# Changing a nanobody against an EthD domain-containing protein

The target, an EthD domain-containing protein from Physalacriaceae: MATGTIQTDRVRVALFFKRKEGLTLEEFYHHWFEGLSKMLLSSPIFVDNVLKYEQLRIDSEAAAMLKSVGFEPPEQWDGMALLEAESFEKIFAIFQSEEYKTTIGPYEDQFLQRKAAQIFPLKFAVFLDKTESNRPQT

The starting nanobody, numbered sequentially along its chain: QVQLQESGGGLVQAGGSLRLSCAASGYTDSILRTGWYRQAPGKEREFVAAIYLLDVTKYADSVKGRFTISRDNAKNTVYLQMNSLKPEDTAVYYCAARLRYGGGKLYWGQGTQVTVSS

Structure prediction before any mutation:
């Protein structure tokens, strides 16, 4: 009998973004994937506080096919990110940091609409994950 | 995996200098942060210094201005230059790496002894 357990030692935050008006999706991905990711992975507070960081792109072709499998297409977002950390306080400390205020946030304003972003603090449970032992070591 | 090997420890008089090395092998391209920690007898292991991507550095208050962390990417080696050593710097020094993958786990070296005599 499998029962899920809400993790008590980790939390997640999901973030949903729209690109800045006037950018193509390719320009948004370039800034997000190349620019922001490099900036975050070079940031001590981010690297120290975050256990998992993923950028998720909506696949437009697959999204267009959702009605054929019985679902409504999603609301229009340009990107999603997932953060995992030991606590929400560790994630919020990043947004409150001097580095975020003076460097990271202003860079985000160049390619995404920070005021339109939605941020979801989440507790979670893992019921199935067959991927951990197969994740590449780099 | 990543393996770390410290070297450069030893006995030195107060006011002297040592340079510790942390040589990395294996999947070194995955390293986001290499840090130095130290543990004195009867005390908990404490943070000393770290180097991140783009050579961004961080130091414990107790060593700022005296210790310098640096990196030689061609040799996959991180250095800790320790100047103006004090008896309270006596400890086993460990390097540790945080990787891009692996759930935030630290990969530790075996440690090198630093002893600062009066």
């Amino acid at each position: 009998m499998a029962t899920g357990t809400i993790q008590t030692d980790r939390v997640r935050v999901a973030l949903f973004f729209k690109r800045k008006e006037g950018l193509t999706l390719e320009e948004f991905y370039h800034h997000w994937f190349e620019g922001l990711s490099k900036m975050l992975l070079s940031s001590p507070i981010f690297v120290d506080n975050v256990l998992k960081y993923e950028q998720l792109r909506i696949d437009s072709e697959a999204a267009a096919m959702l009605k054929s499998v019985g679902f409504e297409p999603p609301e229009q977002w340009d990107g999603m990110a997932l953060l995992e950390a030991e606590s929400f306080e560790k994630i919020f400390a990043i947004f409150q940091s001097e580095e975020y205020k003076t460097t990271i946030g202003p860079y985000e304003d160049q390619f995404l609409q920070r005021k339109a972003a939605q941020i979801f603090p989440l507790k979670f449970a893992v019921f199935l994950d067959k991927t951990e032992s197969n994740r590449p070591q780099t | 995996q990543v393996q770390l090997q410290e070297s450069g420890g030893g006995l030195v008089q107060a006011g002297g200098s040592l340079r510790l090395s942390c040589a990395a092998s294996g999947y070194t391209d995955s390293i986001l942060r290499t840090g130095w920690y130290r543990q004195a007898p009867g005390k908990e292991r404490e943070f000393v210094a770290a180097i991140y991507l783009l050579d961004v550095t961080k130091y414990a208050d107790s060593v700022k201005g005296r210790f310098t962390i640096s990196r030689d990417n061609a040799k996959n080696t991180v250095y800790l230059q320790m100047n103006s050593l004090k008896p309270e710097d006596t400890a086993v020094y460990y390097c540790a790496a945080r990787l891009r993958y692996g759930g935030g786990k630290l990969y530790w070296g075996q440690g090198t002894q630093v002893t600062v005599s009066s």

All structures and outcomes here come from computer prediction, and none has been measured.

## Round 1: Y52S

Q: The binder's Y52, in CDR2, rests against target P44, V47 and D48 and hydrogen-bonds to D48. What happens with serine there?

A: The design is predicted to bind far worse and has no reliable docked position. Serine keeps a hydroxyl but probably cannot reach D48 or cover the surface the ring did. The starting design remains the template, the best so far.

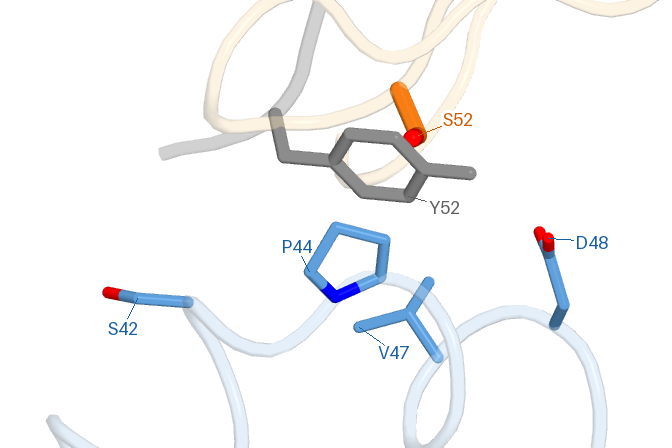
Y52S beside target P44, V47 and D48, with the old side chain gray, the new one orange and target residues blue. These views use one predicted model apiece and draw its polar contacts as dashes; a bond that most other predictions lack is treated as absent in the text.

## Round 2: R100I/Y101F

Q: In the binder's CDR3, R100 grazes target L41, while Y101 has no lasting contact. How do two more hydrophobic side chains fare?

A: They rank lower and are dropped. I100 makes no lasting contact, F101 meets target P136, and binder R98 trades its backbone hydrogen bond with target D48 for one with V50. These shifts do not clearly explain the loss.

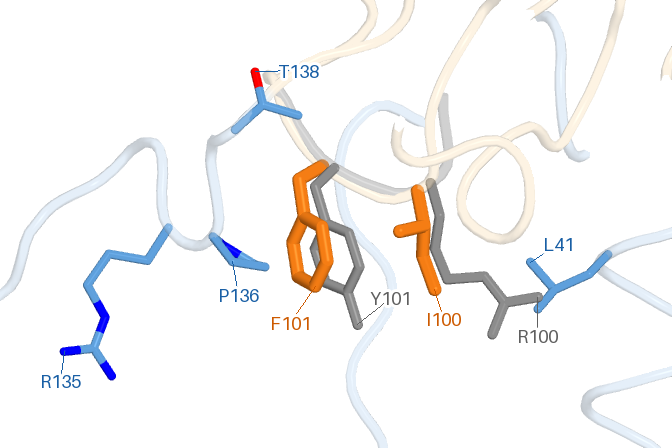
R100I/Y101F with target L41 and P136.

## Round 3: Y52H/Y101G

Q: Binder Y52 lies on target P44, V47 and D48, and Y101 makes no consistent contact. What do histidine and glycine do in their places?

A: The predicted effect is strongly negative, the docking is uncertain, and the template stands. Histidine's smaller ring may fit the patch poorly, though glycine could also loosen CDR3.

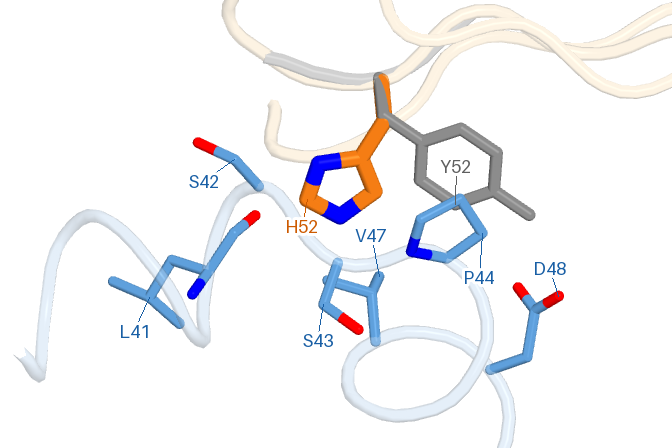
Y52H laid onto the template's pose, near target P44, V47 and D48.

## Round 4: R33K/Y101F

Q: Binder R33, in CDR1, touches target V47 and forms a salt bridge with D48, while Y101 has no regular partner. How do these conservative changes compare?

A: The pair is predicted to bind better and becomes the template. K33 keeps the salt bridge but leaves V47, F101 has no lasting contact, and binder R98 loses its hydrogen bond to the backbone of target D48. The contacts do not account for the gain, and neither change can take sole credit.

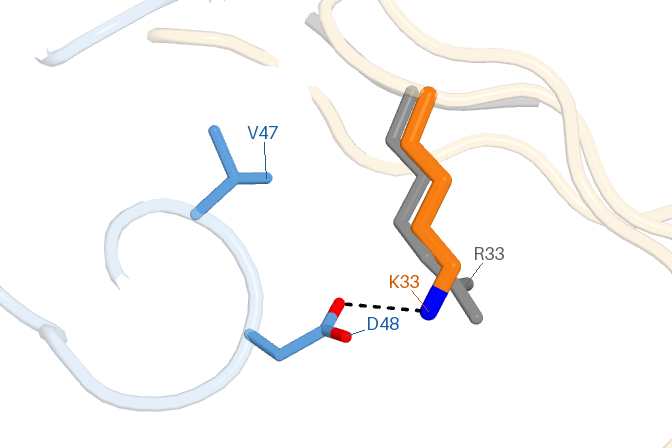
R33K with target V47 and D48.

## Round 5: K33P/G102N

Q: Binder K33 pairs with target D48, and G102 in CDR3 has no stable contact. What follows from proline and asparagine?

A: A large predicted loss follows, with no dependable placement on the target, so both are discarded. Proline removes the charge facing D48 and constrains the backbone, a plausible cause, although G102N may contribute.

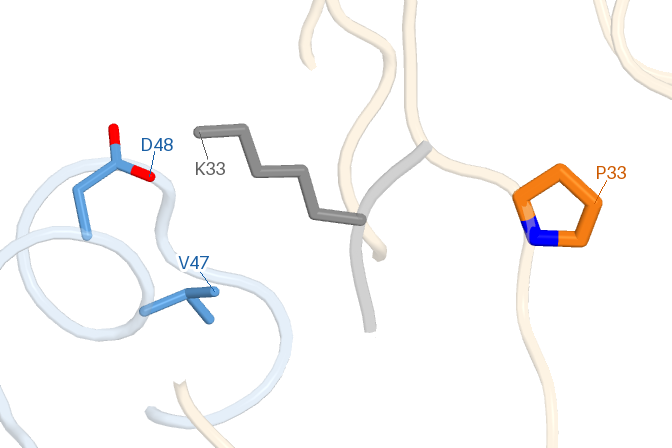
K33P superimposed on the template's pose, with target V47 and D48.

## Round 6: Y27T/R98D

Q: Binder Y27, in CDR1, touched target Q137 at the start but now has no lasting contact. R98, in CDR3, hydrogen-bonds to the backbone of target V47. What comes of shrinking one and reversing the other's charge?

A: The design ranks higher, and both changes are carried forward. T27 has no consistent contact and D98 only brushes V47, so the contacts leave the gain unexplained. The backbone hydrogen bond appears dispensable.

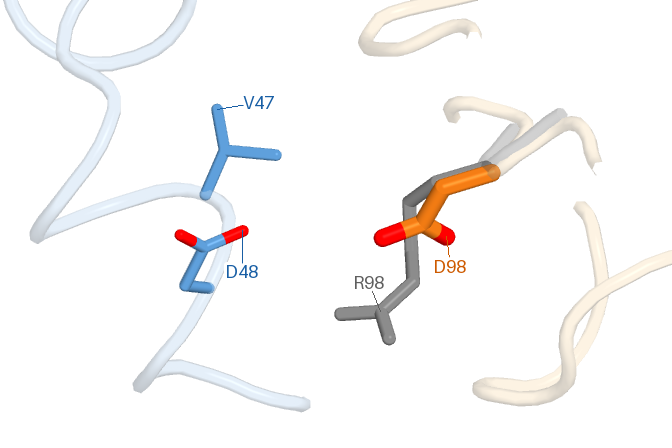
R98D beside target V47 and D48.

## Round 7: L32P/K33R

Q: In CDR1, binder L32 sits against target L41 and V47, and K33 pairs with D48. What if proline arrives alongside the original arginine?

A: This variant is predicted to bind much worse and is set aside. R33 keeps the salt bridge and regains V47, but P32 only skims L41 and V47. Lost hydrophobic packing is a likely cause, though the return of arginine may also cost something.

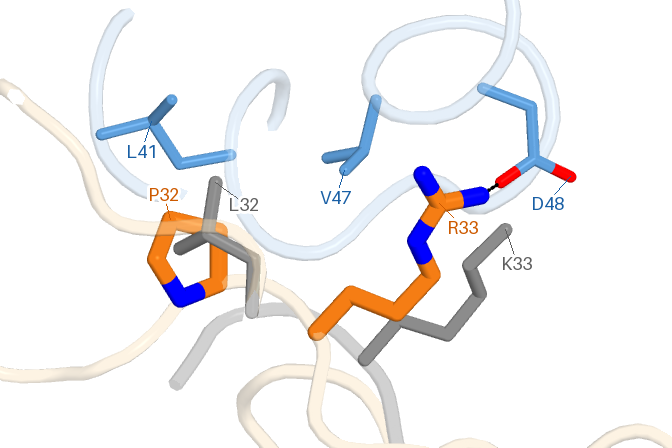
L32P/K33R with target L41, V47 and D48.

## Round 8: L32W/R100K

Q: Binder L32 contacts target L41 and V47, and R100 now also leans on L41. How do tryptophan and lysine fare?

A: They rank far lower, with no trustworthy binding position, and the template stays. Tryptophan may be too bulky for leucine's space, but this round cannot separate the two changes.

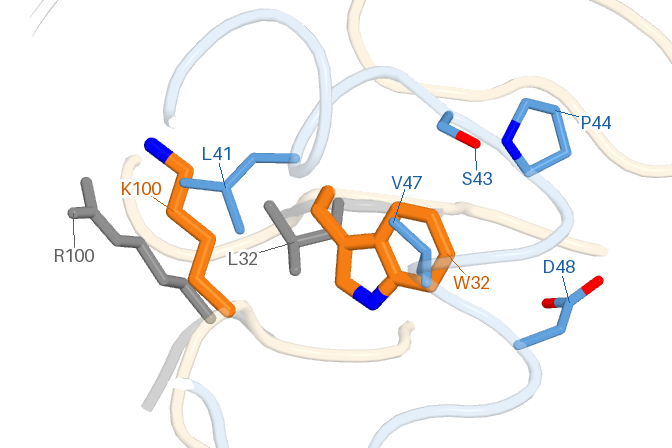
L32W/R100K laid onto the template's pose, around target L41 and V47.

## Round 9: V56R

Q: Binder V56, in CDR2, touches target P44. What does a long, positively charged side chain do here?

A: It brings a predicted gain and joins the template. R56 still lies against P44 and adds a salt bridge with target E99. Arginine probably suits the spot because its hydrocarbon stem covers the proline while its charged tip reaches an acid that valine could not use.

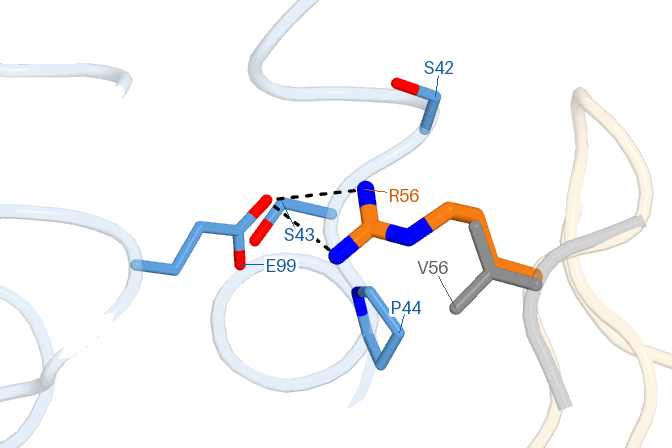
V56R with target P44 and E99.

## Round 10: Y52L/L54Y

Q: Binder Y52 covers target P44, V47 and D48, and nearby L54 touches S42. What happens when these CDR2 residues swap identities?

A: Predicted binding is far worse, no convincing complex forms, and the swap is dropped. Leucine at 52 lacks both the ring and the hydrogen bond to D48, and a tyrosine at 54 apparently cannot compensate. It may even add crowding of its own.

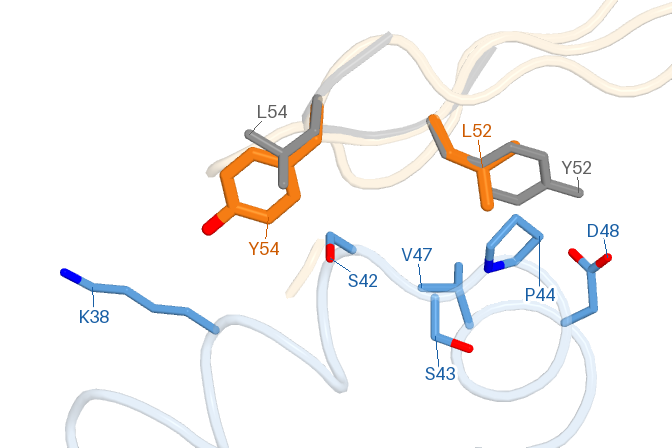
Y52L/L54Y overlaid on the template's pose, with target S42, P44, V47 and D48.

## Round 11: R56T/K58L

Q: Binder R56 touches target P44 and pairs with E99, while K58, also in CDR2, pairs with D48. What is the effect of making both neutral?

A: The predicted effect is sharply negative, so the template is unchanged. T56 stays on P44 and L58 just grazes it, but both salt bridges are gone. The target's acids probably need these positive partners.

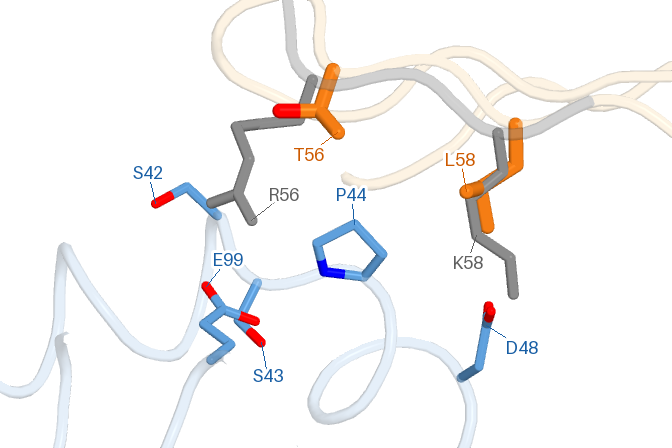
R56T/K58L near target P44, D48 and E99.

## Round 12: L32W

Q: Binder L32 nestles against target L41 and V47. How does tryptophan fare as the only change?

A: It ranks far lower, cannot be placed reliably, and is not kept. L32W is therefore enough to produce a loss like that of round 8. Both side chains are hydrophobic, so size or shape is the likely problem.

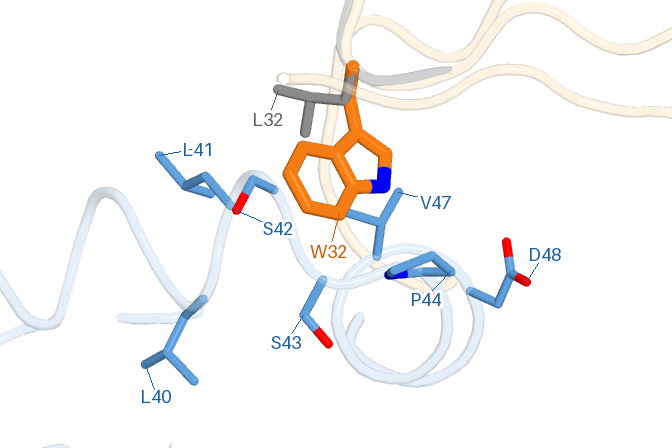
L32W laid onto the template's pose, beside target L41 and V47.

## Round 13: Y52I

Q: Binder Y52 spans target P44 and V47 and hydrogen-bonds to D48. What about a branched, nonpolar replacement?

A: Isoleucine gives a large predicted loss and an uncertain binding position, so tyrosine stays. With serine also faring badly alone, neither a small hydroxyl-bearing side chain nor hydrophobicity seems sufficient. Tyrosine offers a broad face and a polar tip together.

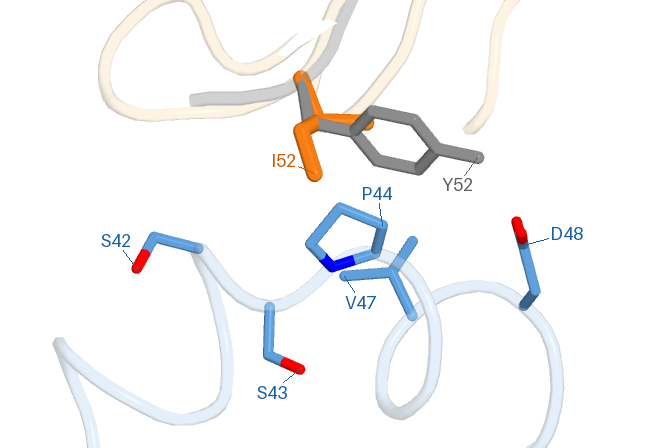
Y52I superimposed on the template's pose, with target P44, V47 and D48.

## Round 14: L32W/R56Q

Q: Binder L32 contacts target L41 and V47, while R56 contacts P44 and pairs with E99. How does tryptophan combine with glutamine?

A: The combination is predicted to bind far worse, lacks a settled position, and is discarded. Glutamine cannot form a salt bridge, but L32W causes a large loss by itself, so little is learned about Q56.

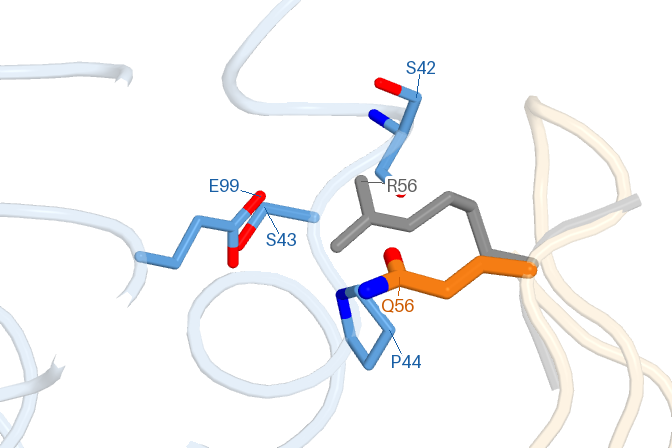
R56Q laid onto the template's pose, near target P44 and E99.

## Round 15: Y52F/R56P

Q: Binder Y52 and R56 both touch target P44, with Y52 hydrogen-bonding to D48 and R56 pairing with E99. What do phenylalanine and proline bring?

A: They bring a steep predicted loss with no credible docking, and the template holds. Phenylalanine keeps the ring without its hydroxyl, while proline removes the charge and may distort CDR2. The hydroxyl's own worth remains unknown.

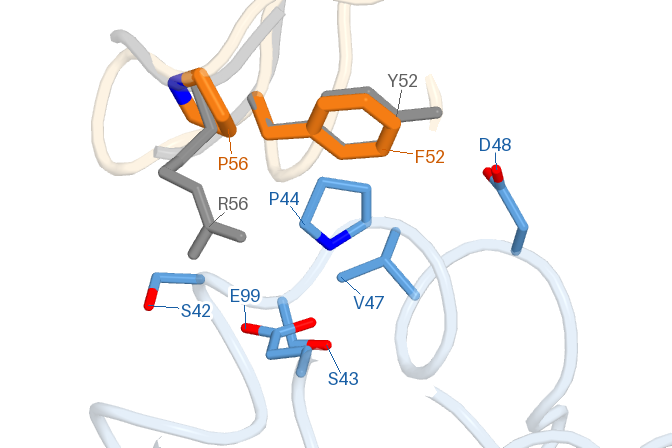
Y52F/R56P overlaid on the template's pose, with target P44, D48 and E99.

## Round 16: L32S/L53R

Q: Binder L32 lies against target L41 and V47, and L53, in CDR2, against L41 and S42. What happens when both become polar?

A: The design ranks much lower, its placement is unreliable, and it is dropped. Both leucines cover target L41, so a small hydroxyl and a charged group probably suit that nonpolar surface poorly. Their separate effects are unknown.

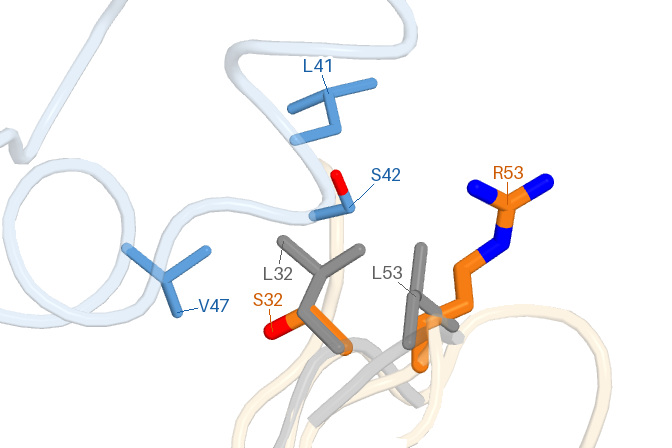
L32S/L53R laid onto the template's pose, around target L41, S42 and V47.

## Round 17: R56T

Q: Binder R56 rests on target P44 and forms a salt bridge with E99. What does threonine do on its own?

A: It is predicted to bind worse, so arginine stays. Like the original valine, T56 touches P44 without pairing with E99, which supports the value of that salt bridge. The loss is smaller than in round 11, suggesting that binder K58 contributes too.

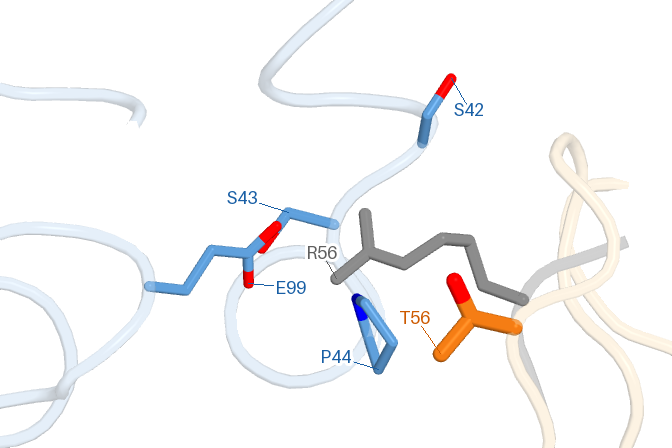
R56T with target P44 and E99.

## The resulting design

The best design is the template from round 9, carrying Y27T/R33K/V56R/R98D/Y101F. It is predicted to bind far better than the start, and its interface is modelled with confidence.

Its sequence: QVQLQESGGGLVQAGGSLRLSCAASGTTDSILKTGWYRQAPGKEREFVAAIYLLDRTKYADSVKGRFTISRDNAKNTVYLQMNSLKPEDTAVYYCAADLRFGGGKLYWGQGTQVTVSS

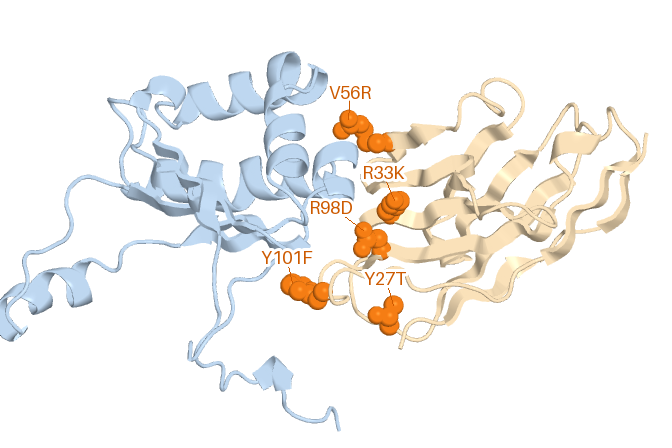
The whole final complex, with the target pale blue, the binder pale orange and side chains that differ from the start as orange spheres.

## What this target wants from a binder

The predictions favor nonpolar cover for the target's helical patch at L41, P44 and V47, combined with positive charges facing D48 and E99.

On the binder, they favor tyrosine at 52, lying across the patch and hydrogen-bonding to target D48, and leucine at 32, against target L41 and V47. Binder L53, L54 and R100 complete the contact with target L41 and S42, though none was changed alone. Arginine is favored at 56, where it reaches target E99, and lysines at 33 and 58 pair with target D48. Binder T27, D98 and F101 arrived in paired changes and make little contact, so their individual value is uncertain.

The predictions argue against replacing binder Y52, putting tryptophan at 32, or removing the charges that face the target's acids. Designs with proline at 32, 33 or 56, or with polar residues at both 32 and 53, also rank far lower, although each carried more than one change.